# Substitutions in a minibinder against a secreted (periplasmic)-like protein

The target is a secreted (periplasmic)-like protein from Sphingomonadales, possibly a single domain of it.

Target sequence: MYAGGGSGGVARALSEVDVSAIEGQSGWLVRNALVDRLGAGQHDGGAHYRLDVRLDDRVEGLGQLSNDTITRERRTLRARYQLVDVQSGAIVLDATAGSDAGFDVVNSEYAVIAAEQTALENLSQEIADQIVTRVSLRLREAK

Starting binder sequence: ESIYERIVRRLPPETLAKMAYILEREGGDSDRAQLALTRAAQELLSPLEKRRFWRAIDAYQRQ

Modelled complex:
């Protein structure tokens, strides 16, 4: 019976990664995005790896343009992460990820609130993509 | 009573109703509650409700 089981080895390994808690709004958003991509939470065999992530979430003003009072901001989300083999305690991957997003700071409090939230939500997805891609490569190489 | 349940109780009644249902389903597991609340905030909360929610989480965790 052809079941396709051998081709799913990395997917199984990703599902065995437990993402440690990460502080704050950015931490909660990134952790959720990571769990969704890893497939963690289908716990038939328990976790073989722990993923520890530290975030740096910054917003910087870009200043005024010389011919207009338009103000822009840039939100930058950076991560340093470690993949740890739970049995041995060894750090098998230590890397960084990062992305940024710009948005207009207009004279509408509602619009600015929504833009800031959208930026962070999108950055969290992008960071999770980078992390899972790199973790996947590492787990494939460990075979 | 979990720490996250205490934070949710400080939200407006309409926001609380959306979030409390999820906490009842997750059985009070702190990790499960965190993931469920994050998803609910993204899917159900308005921008102003999101701001209140995340400010409450950030303020709590700094203590």
């Amino acid at each position: 019976m052809y079941a396709g089981g051998g081709s799913g080895g990395v997917a199984r390994a990703l599902s065995e990664v437990d993402v440690s808690a990460i502080e704050g709004q950015s931490g909660w958003l990134v952790r959720n995005a990571l769990v969704d991509r890893l497939g963690a939470g289908q716990h038939d065999g328990g976790a073989h790896y722990r993923l520890d992530v530290r975030l740096d979430d910054r917003v910087e003003g870009l200043g005024q343009l010389s011919n207009d009072t338009i103000t822009r901001e840039r939100r930058t989300l950076r991560a340093r992460y470690q993949l740890v083999d739970v049995q041995s305690g060894a750090i098998v991957l230590d890397a960084t990820a990062g992305s940024d997003a710009g948005f207009d700071v207009v004279n509408s409090e509602y619009a600015v609130i929504a833009a800031e939230q959208t930026a962070l939500e999108n950055l969290s997805q992008e960071i999770a993509d980078q992390i899972v891609t790199r973790v996947s490569l590492r787990l494939r190489e460990a075979k | 009573e979990s720490i996250y349940e205490r934070i949710v109780r400080r939200l407006p009644p309409e926001t609380l109703a959306k979030m409390a249902y999820i906490l009842e389903r997750e059985g009070g597991d702190s990790d499960r509650a965190q993931l469920a609340l994050t998803r609910a905030a993204q899917e159900l909360l308005s921008p102003l409700e999101k701001r209140r929610f995340w400010r409450a989480i950030d303020a709590y965790q700094r203590q």

All structures here are predicted, and every binding outcome is computed from them rather than measured.

## 1. D31A, L35F and K50L

In the starting binder, the first parent, D31 forms a salt bridge with target R31, and L35 lies against target R31, N32 and V35. Binder K50 crosses target Q117 and pairs with target E121. Predicted affinity falls sharply, and the variant has no reliable placement. Losing two salt bridges is a plausible cause, although the bulkier F35 may contribute.

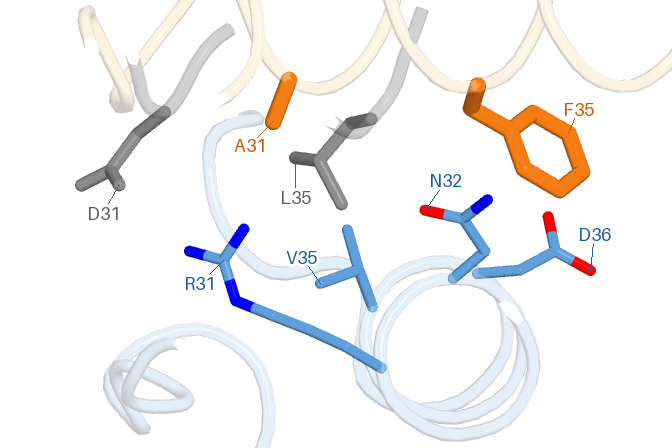
L35F and D31A near target R31, N32, V35 and D36, with old side chains gray, new ones orange and target residues blue. Throughout, dashed lines are the polar contacts of just the one model drawn; a bond that most other predictions lack is treated as absent in the text.

## 2. Y4S and R51E

Binder Y4, in helix 1, makes no steady target contact, while R51, in helix 4, pairs with target E109 and touches target I113. The variant underperforms badly in silico, leaving its position uncertain. Charge reversal probably turns attraction to E109 into repulsion.

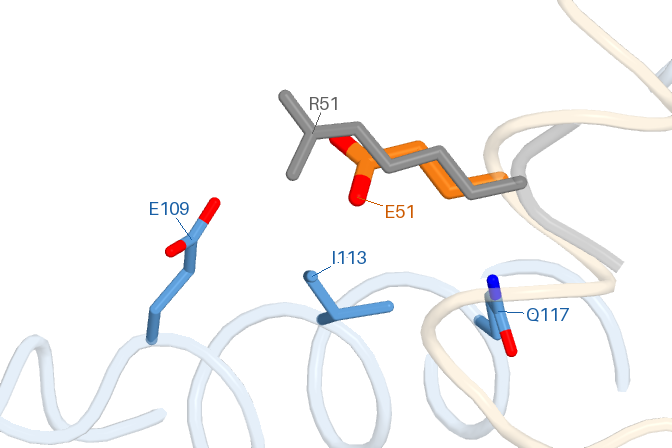
R51E overlaid on the parent's pose, with target E109, I113 and Q117.

## 3. Q34L and Q42N

Both residues sit in binder helix 3: Q34 rests on target W28 and hydrogen-bonds to target R31, and Q42 meets target L29. Computed binding goes down steeply, with no dependable docking. Leucine cannot make the side-chain hydrogen bond and asparagine has less reach, but their effects cannot be separated.

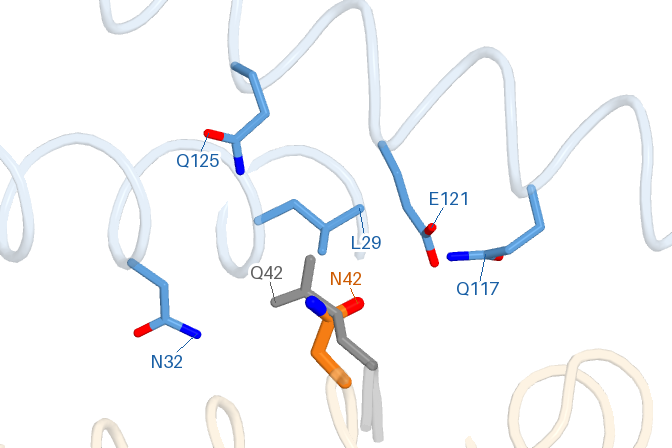
Q42N with target L29, N32, Q117, E121 and Q125.

## 4. D31E, P47S and W54H

Binder D31 pairs with target R31, P47 nestles against target Y110 and A114, and W54 covers target Q25, W28 and L29. The result is a large predicted loss and an unresolved complex. Glutamate preserves the charge, so the likelier cause is the nonpolar surface surrendered at positions 47 and 54.

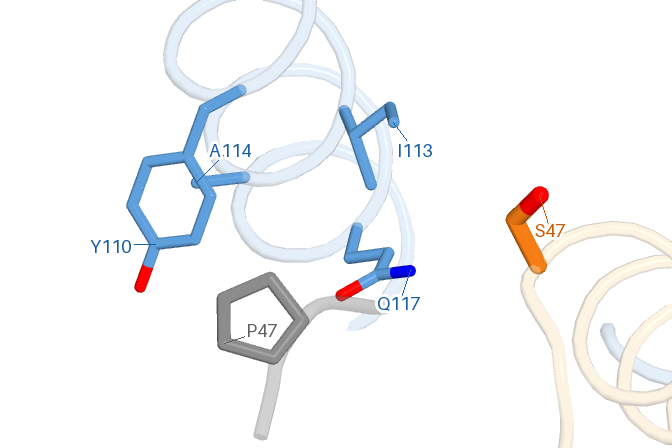
P47S superimposed on the parent's pose, with target Y110, I113, A114 and Q117.

## 5. L48E, K50R and Q61G

Along binder helix 4, L48 touches target Y110, K50 pairs with target E121, and Q61 hydrogen-bonds to the backbone of target G24. Predicted affinity drops heavily, and no trustworthy arrangement emerges. Glutamate is a poor nonpolar partner for Y110, while glycine removes a hydrogen-bonding side chain and tends to loosen helices; either could matter.

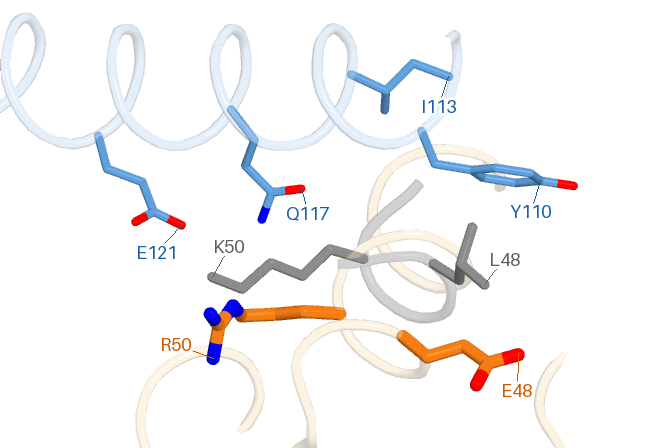
K50R and L48E with target Y110, I113, Q117 and E121.

## 6. W54F and Q61R

Binder W54 spans target Q25, W28 and L29, and Q61 reaches the backbone of target G24. This variant falls far behind the parent in silico, and its binding mode is unclear. The smaller ring may cover the patch incompletely, or arginine may fit poorly against the target loop.

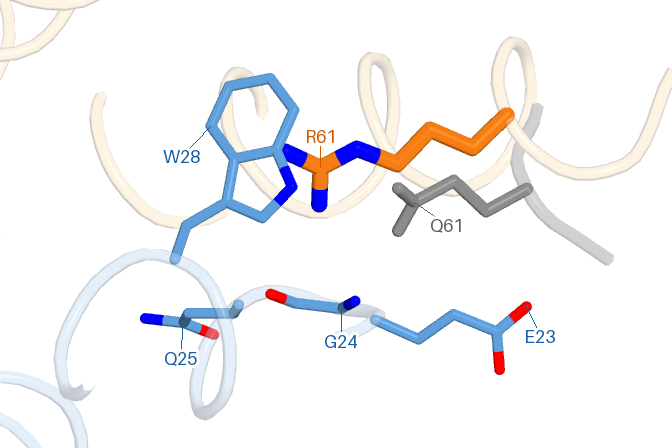
Q61R placed on the parent's pose, with target E23, G24, Q25 and W28.

## 7. P47T, K50H and R51Q

These binder residues face one region of the target: P47 contacts Y110 and A114, while K50 and R51 form salt bridges with E121 and E109, respectively. A severe predicted loss follows, without a credible docked structure. Removing proline's ring and both positive charges together may leave too little to hold this region.

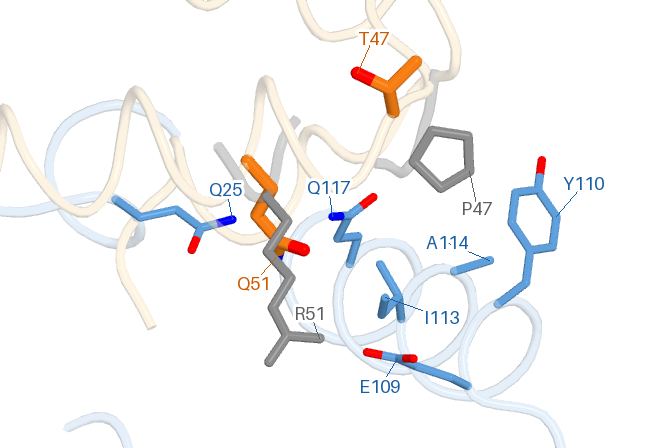
P47T and R51Q overlaid on the parent's pose, with target Q25, E109, Y110, I113, A114 and Q117.

## 8. Y4K, K50R and R51E

Binder Y4 has no lasting target contact, K50 pairs with target E121, and R51 pairs with target E109. Computed binding again goes far down. K4 stays off the interface, and R50 keeps the salt bridge while hydrogen-bonding to target Q117. E51 only grazes target I113 and Q117. As in variant 2, an acid near E109 is the natural suspect.

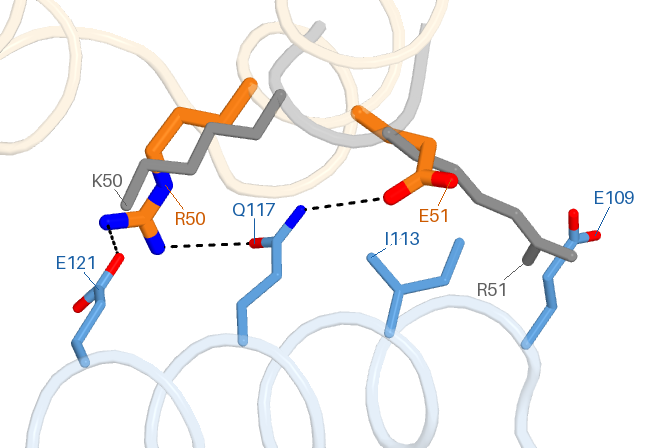
K50R and R51E with target E109, I113, Q117 and E121.

## 9. E24F and R51Q

E24, in binder helix 2, has no steady target partner, whereas R51 engages target E109 and I113. The variant outperforms the parent in silico and replaces it. F24 now lies against target A21, W28 and R31, while Q51 merely brushes target I113 and Q117. The new aromatic contact probably outweighs the lost salt bridge, which is evidently dispensable in this combination.

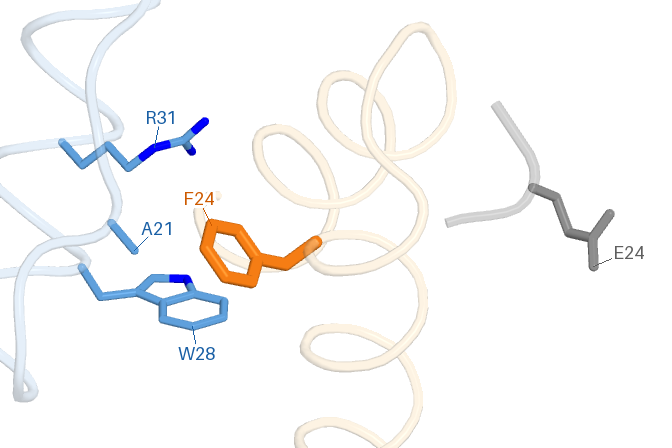
E24F with target A21, W28 and R31, the previous binder overlaid on the new pose.

## 10. L35Y and K50A

In the new parent, L35 contacts target N32 and V35, and K50 still engages target Q117 and E121. Predicted affinity falls a long way. Y35 retains only N32, A50 scarcely reaches Q117, and binder F24 loses target R31. The missing salt bridge and a poorly fitting ring could both be responsible.

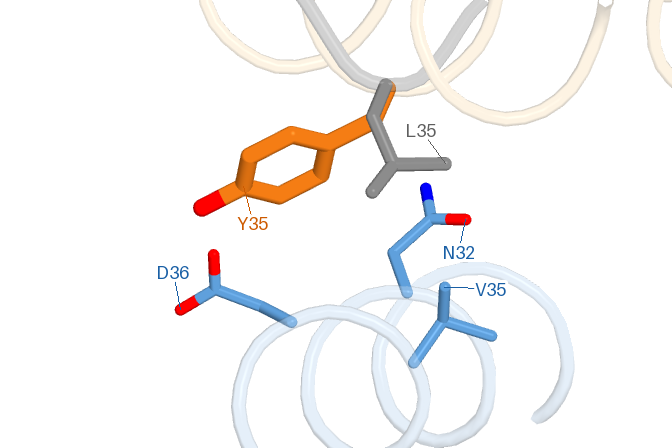
L35Y with target N32, V35 and D36.

## 11. F24Y, Q51N and I57W

Binder F24 and I57 both touch target W28, with F24 also reaching target A21 and R31; Q51 skims target I113 and Q117. The variant suffers a large predicted loss and cannot be placed reliably. An added hydroxyl and a much larger ring may crowd the space around W28.

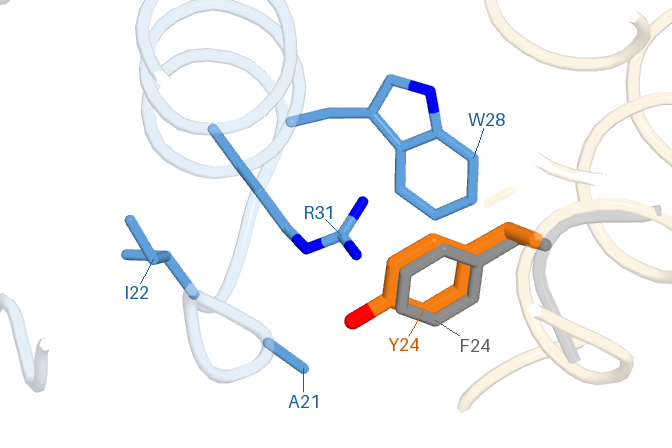
F24Y superimposed on the parent's pose, with target A21, I22, W28 and R31.

## 12. F24Y and R32E

Binder F24 sits against target A21, W28 and R31, and binder R32 lightly touches target Q42. Computed binding goes down, though less drastically. Y24 keeps W28 and R31 but loses A21, E32 finds no steady partner, and binder Q42 gains contact with target E121. The hydroxyl may shift the ring, or the new acid may be unwelcome on a helix facing target D36.

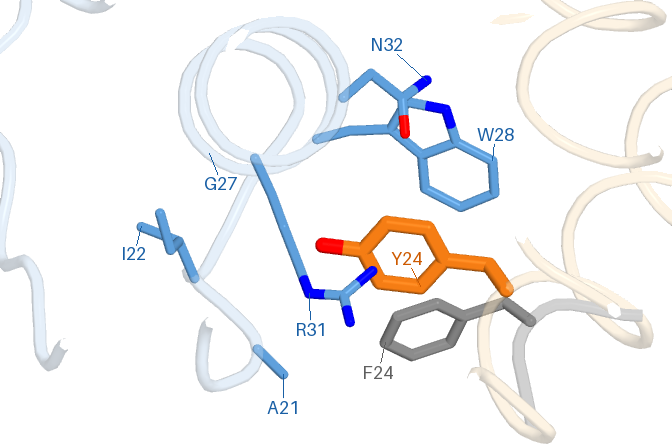
F24Y with target A21, I22, G27, W28, R31 and N32.

## 13. Q42E and I57V

Binder Q42 rests against target L29, and I57 against target W28. The variant underperforms by a wide margin in silico. Both contacts survive, but E42 lies close to target E121, suggesting repulsion between the acids. Binder F24 also loses target R31, and binder Q34 loses a hydrogen bond to target N32.

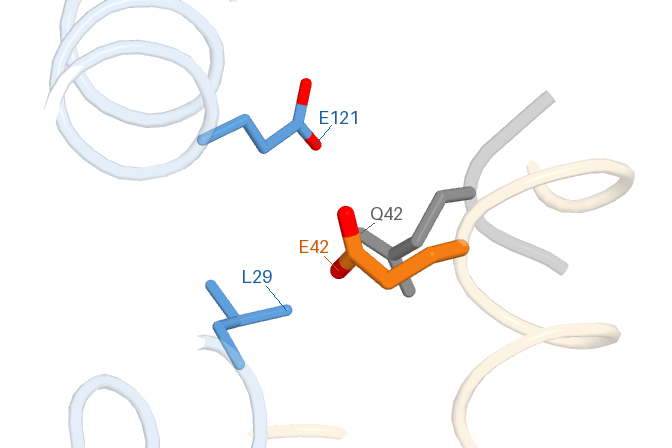
Q42E with target L29 and E121.

## 14. F24Y and Q34M

Binder F24 contacts target A21, W28 and R31, while Q34 lies along W28 and hydrogen-bonds to it and to target N32. Predicted affinity falls markedly. Y24 trades R31 for a hydrogen bond to the backbone of target I22. M34 keeps only nonpolar contact with W28, and binder T38 bonds to N32 instead. These contacts do not settle the cause, but all three variants carrying Y24 show predicted losses.

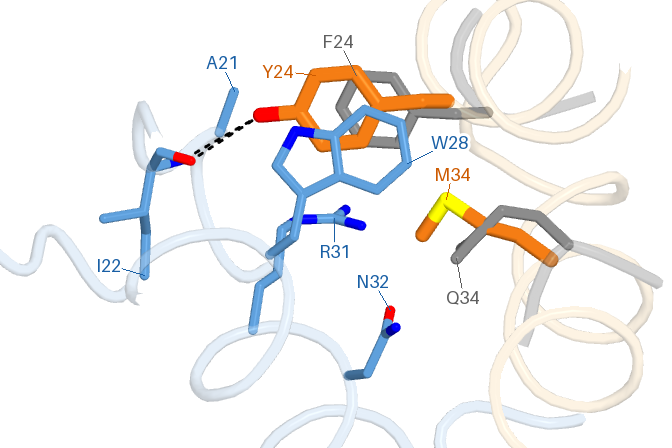
F24Y and Q34M with target A21, I22, W28, R31 and N32.

## 15. Q34L and Q61E

Binder Q34 hydrogen-bonds to target W28 and N32, and Q61 to the backbone of target G24. This pair brings a predicted gain and is carried forward. E61 keeps the G24 bond, touches target E23 and adds a hydrogen bond to W28. L34 stays against W28, while binder T38 bonds to N32. Binder Q42 gains target E121, although F24 loses target R31 and L35 loses target V35.

A carboxylate is a good acceptor for tryptophan's ring NH, so E61 may explain the gain. Q34L also appeared in variant 3, which shows how much a substitution's context can matter.

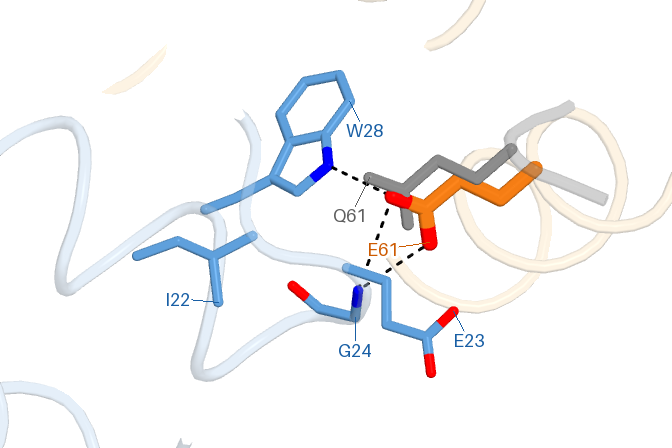
Q61E with target I22, E23, G24 and W28.

## 16. Y4P, L34Q and L35V

Binder Y4 remains off the interface, L34 touches target W28, and L35 meets target N32 and D36. Predicted affinity rises, making this variant the parent. The restored Q34 contacts W28 and hydrogen-bonds to N32, binder V35 fits against target N32 and V35, and F24 regains target R31. Binder A20, T38 and Q42 each give up a contact. The compact valine may let helix 3 seat better; P4 has no steady contact that would explain a contribution.

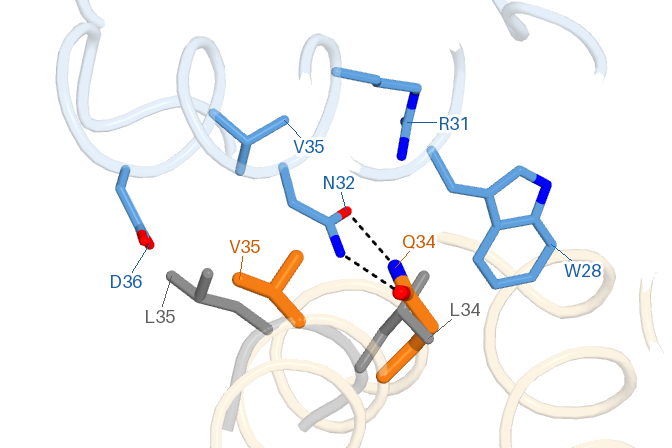
L35V and L34Q with target W28, R31, N32, V35 and D36.

## 17. V35L and E61Q

Both substitutions restore starting residues. Binder V35 contacts target N32 and V35, and E61 touches target E23 and hydrogen-bonds to target G24 and W28. Computed binding goes down sharply. L35 keeps valine's partners and adds target D36, but Q61 makes only glancing contact with G24 and W28. Binder A20 replaces Y21 against W28. The lost hydrogen bonds seem the likeliest cause, though the larger leucine may share responsibility.

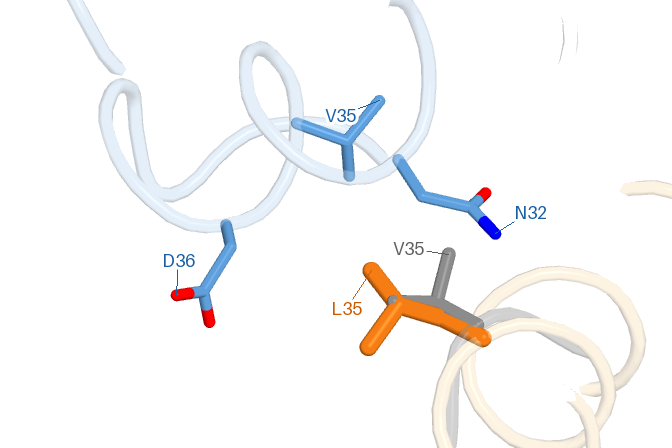
V35L with target N32, V35 and D36.

## 18. Q51E and E61R

Binder Q51 just reaches target I113 and Q117, while E61 bonds to target G24 and W28. The predicted loss is large, and the binder's position becomes uncertain. Arginine's side chain cannot accept a hydrogen bond from W28, and an acid at position 51 may again repel target E109.

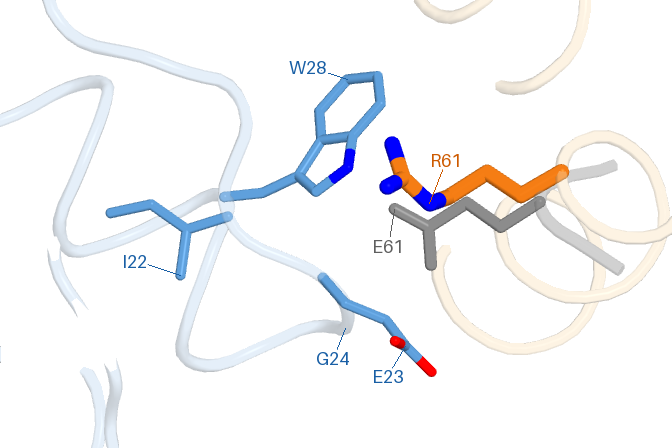
E61R overlaid on the parent's pose, with target I22, E23, G24 and W28.

## 19. V35H and K50D

Binder V35 sits against target N32 and V35, and K50 pairs with target E121. The variant greatly underperforms in silico, yielding no convincing complex. Aspartate probably repels E121, while histidine brings a ring to a position that seems to suit aliphatic side chains.

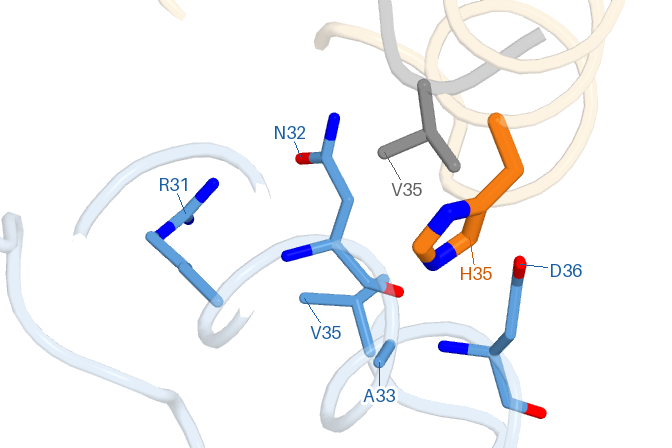
V35H placed on the parent's pose, with target R31, N32, A33, V35 and D36.

## The final design

Variant 16 is the best overall, carrying Y4P, E24F, L35V, R51Q and Q61E. Its predicted binding is far stronger than the starting binder's, and its interface is modelled with confidence.

Final binder sequence: ESIPERIVRRLPPETLAKMAYILFREGGDSDRAQVALTRAAQELLSPLEKQRFWRAIDAYERQ

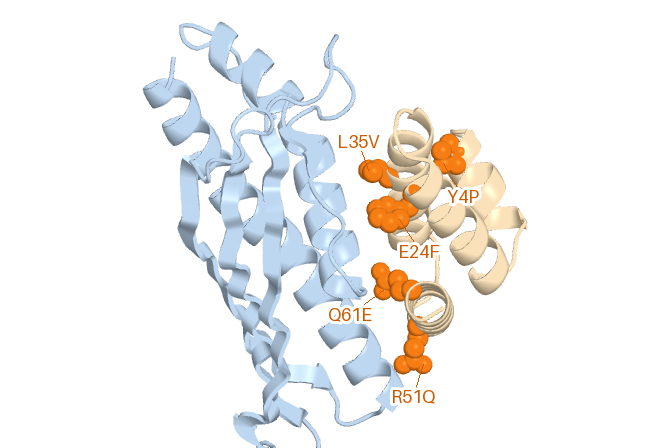
The final complex, with the target pale blue, the binder pale orange and side chains that differ from the start as orange spheres.

## What the predictions favor

Every variant combines substitutions, so preferences at single positions are inferences.

The predictions favor surrounding target W28 with binder Y21, F24, Q34, W54 and I57. Position 24 appears to prefer phenylalanine to tyrosine, and position 54 the full tryptophan ring. Position 61 suits glutamate, which hydrogen-bonds to target W28 and the G24 backbone. Position 34 accommodates leucine or glutamine, the latter also bonding to target N32.

Farther along that target helix, a compact aliphatic residue at binder position 35 fits against target N32 and V35. Binder D31 and R39 complement the charges of target R31 and D36, and binder R32 hydrogen-bonds to the backbone of target V35 and A40. On the other target helix, the models favor nonpolar binder P47 and L48 against Y110, and binder K50 paired with E121. Neutral glutamine suffices at binder position 51.

The binder changes to avoid are those that accompany predicted losses: acids at 42, 50 or 51, near target E121 and E109; rings at 35; smaller rings at 54; arginine at 61; and replacement of P47 or K50.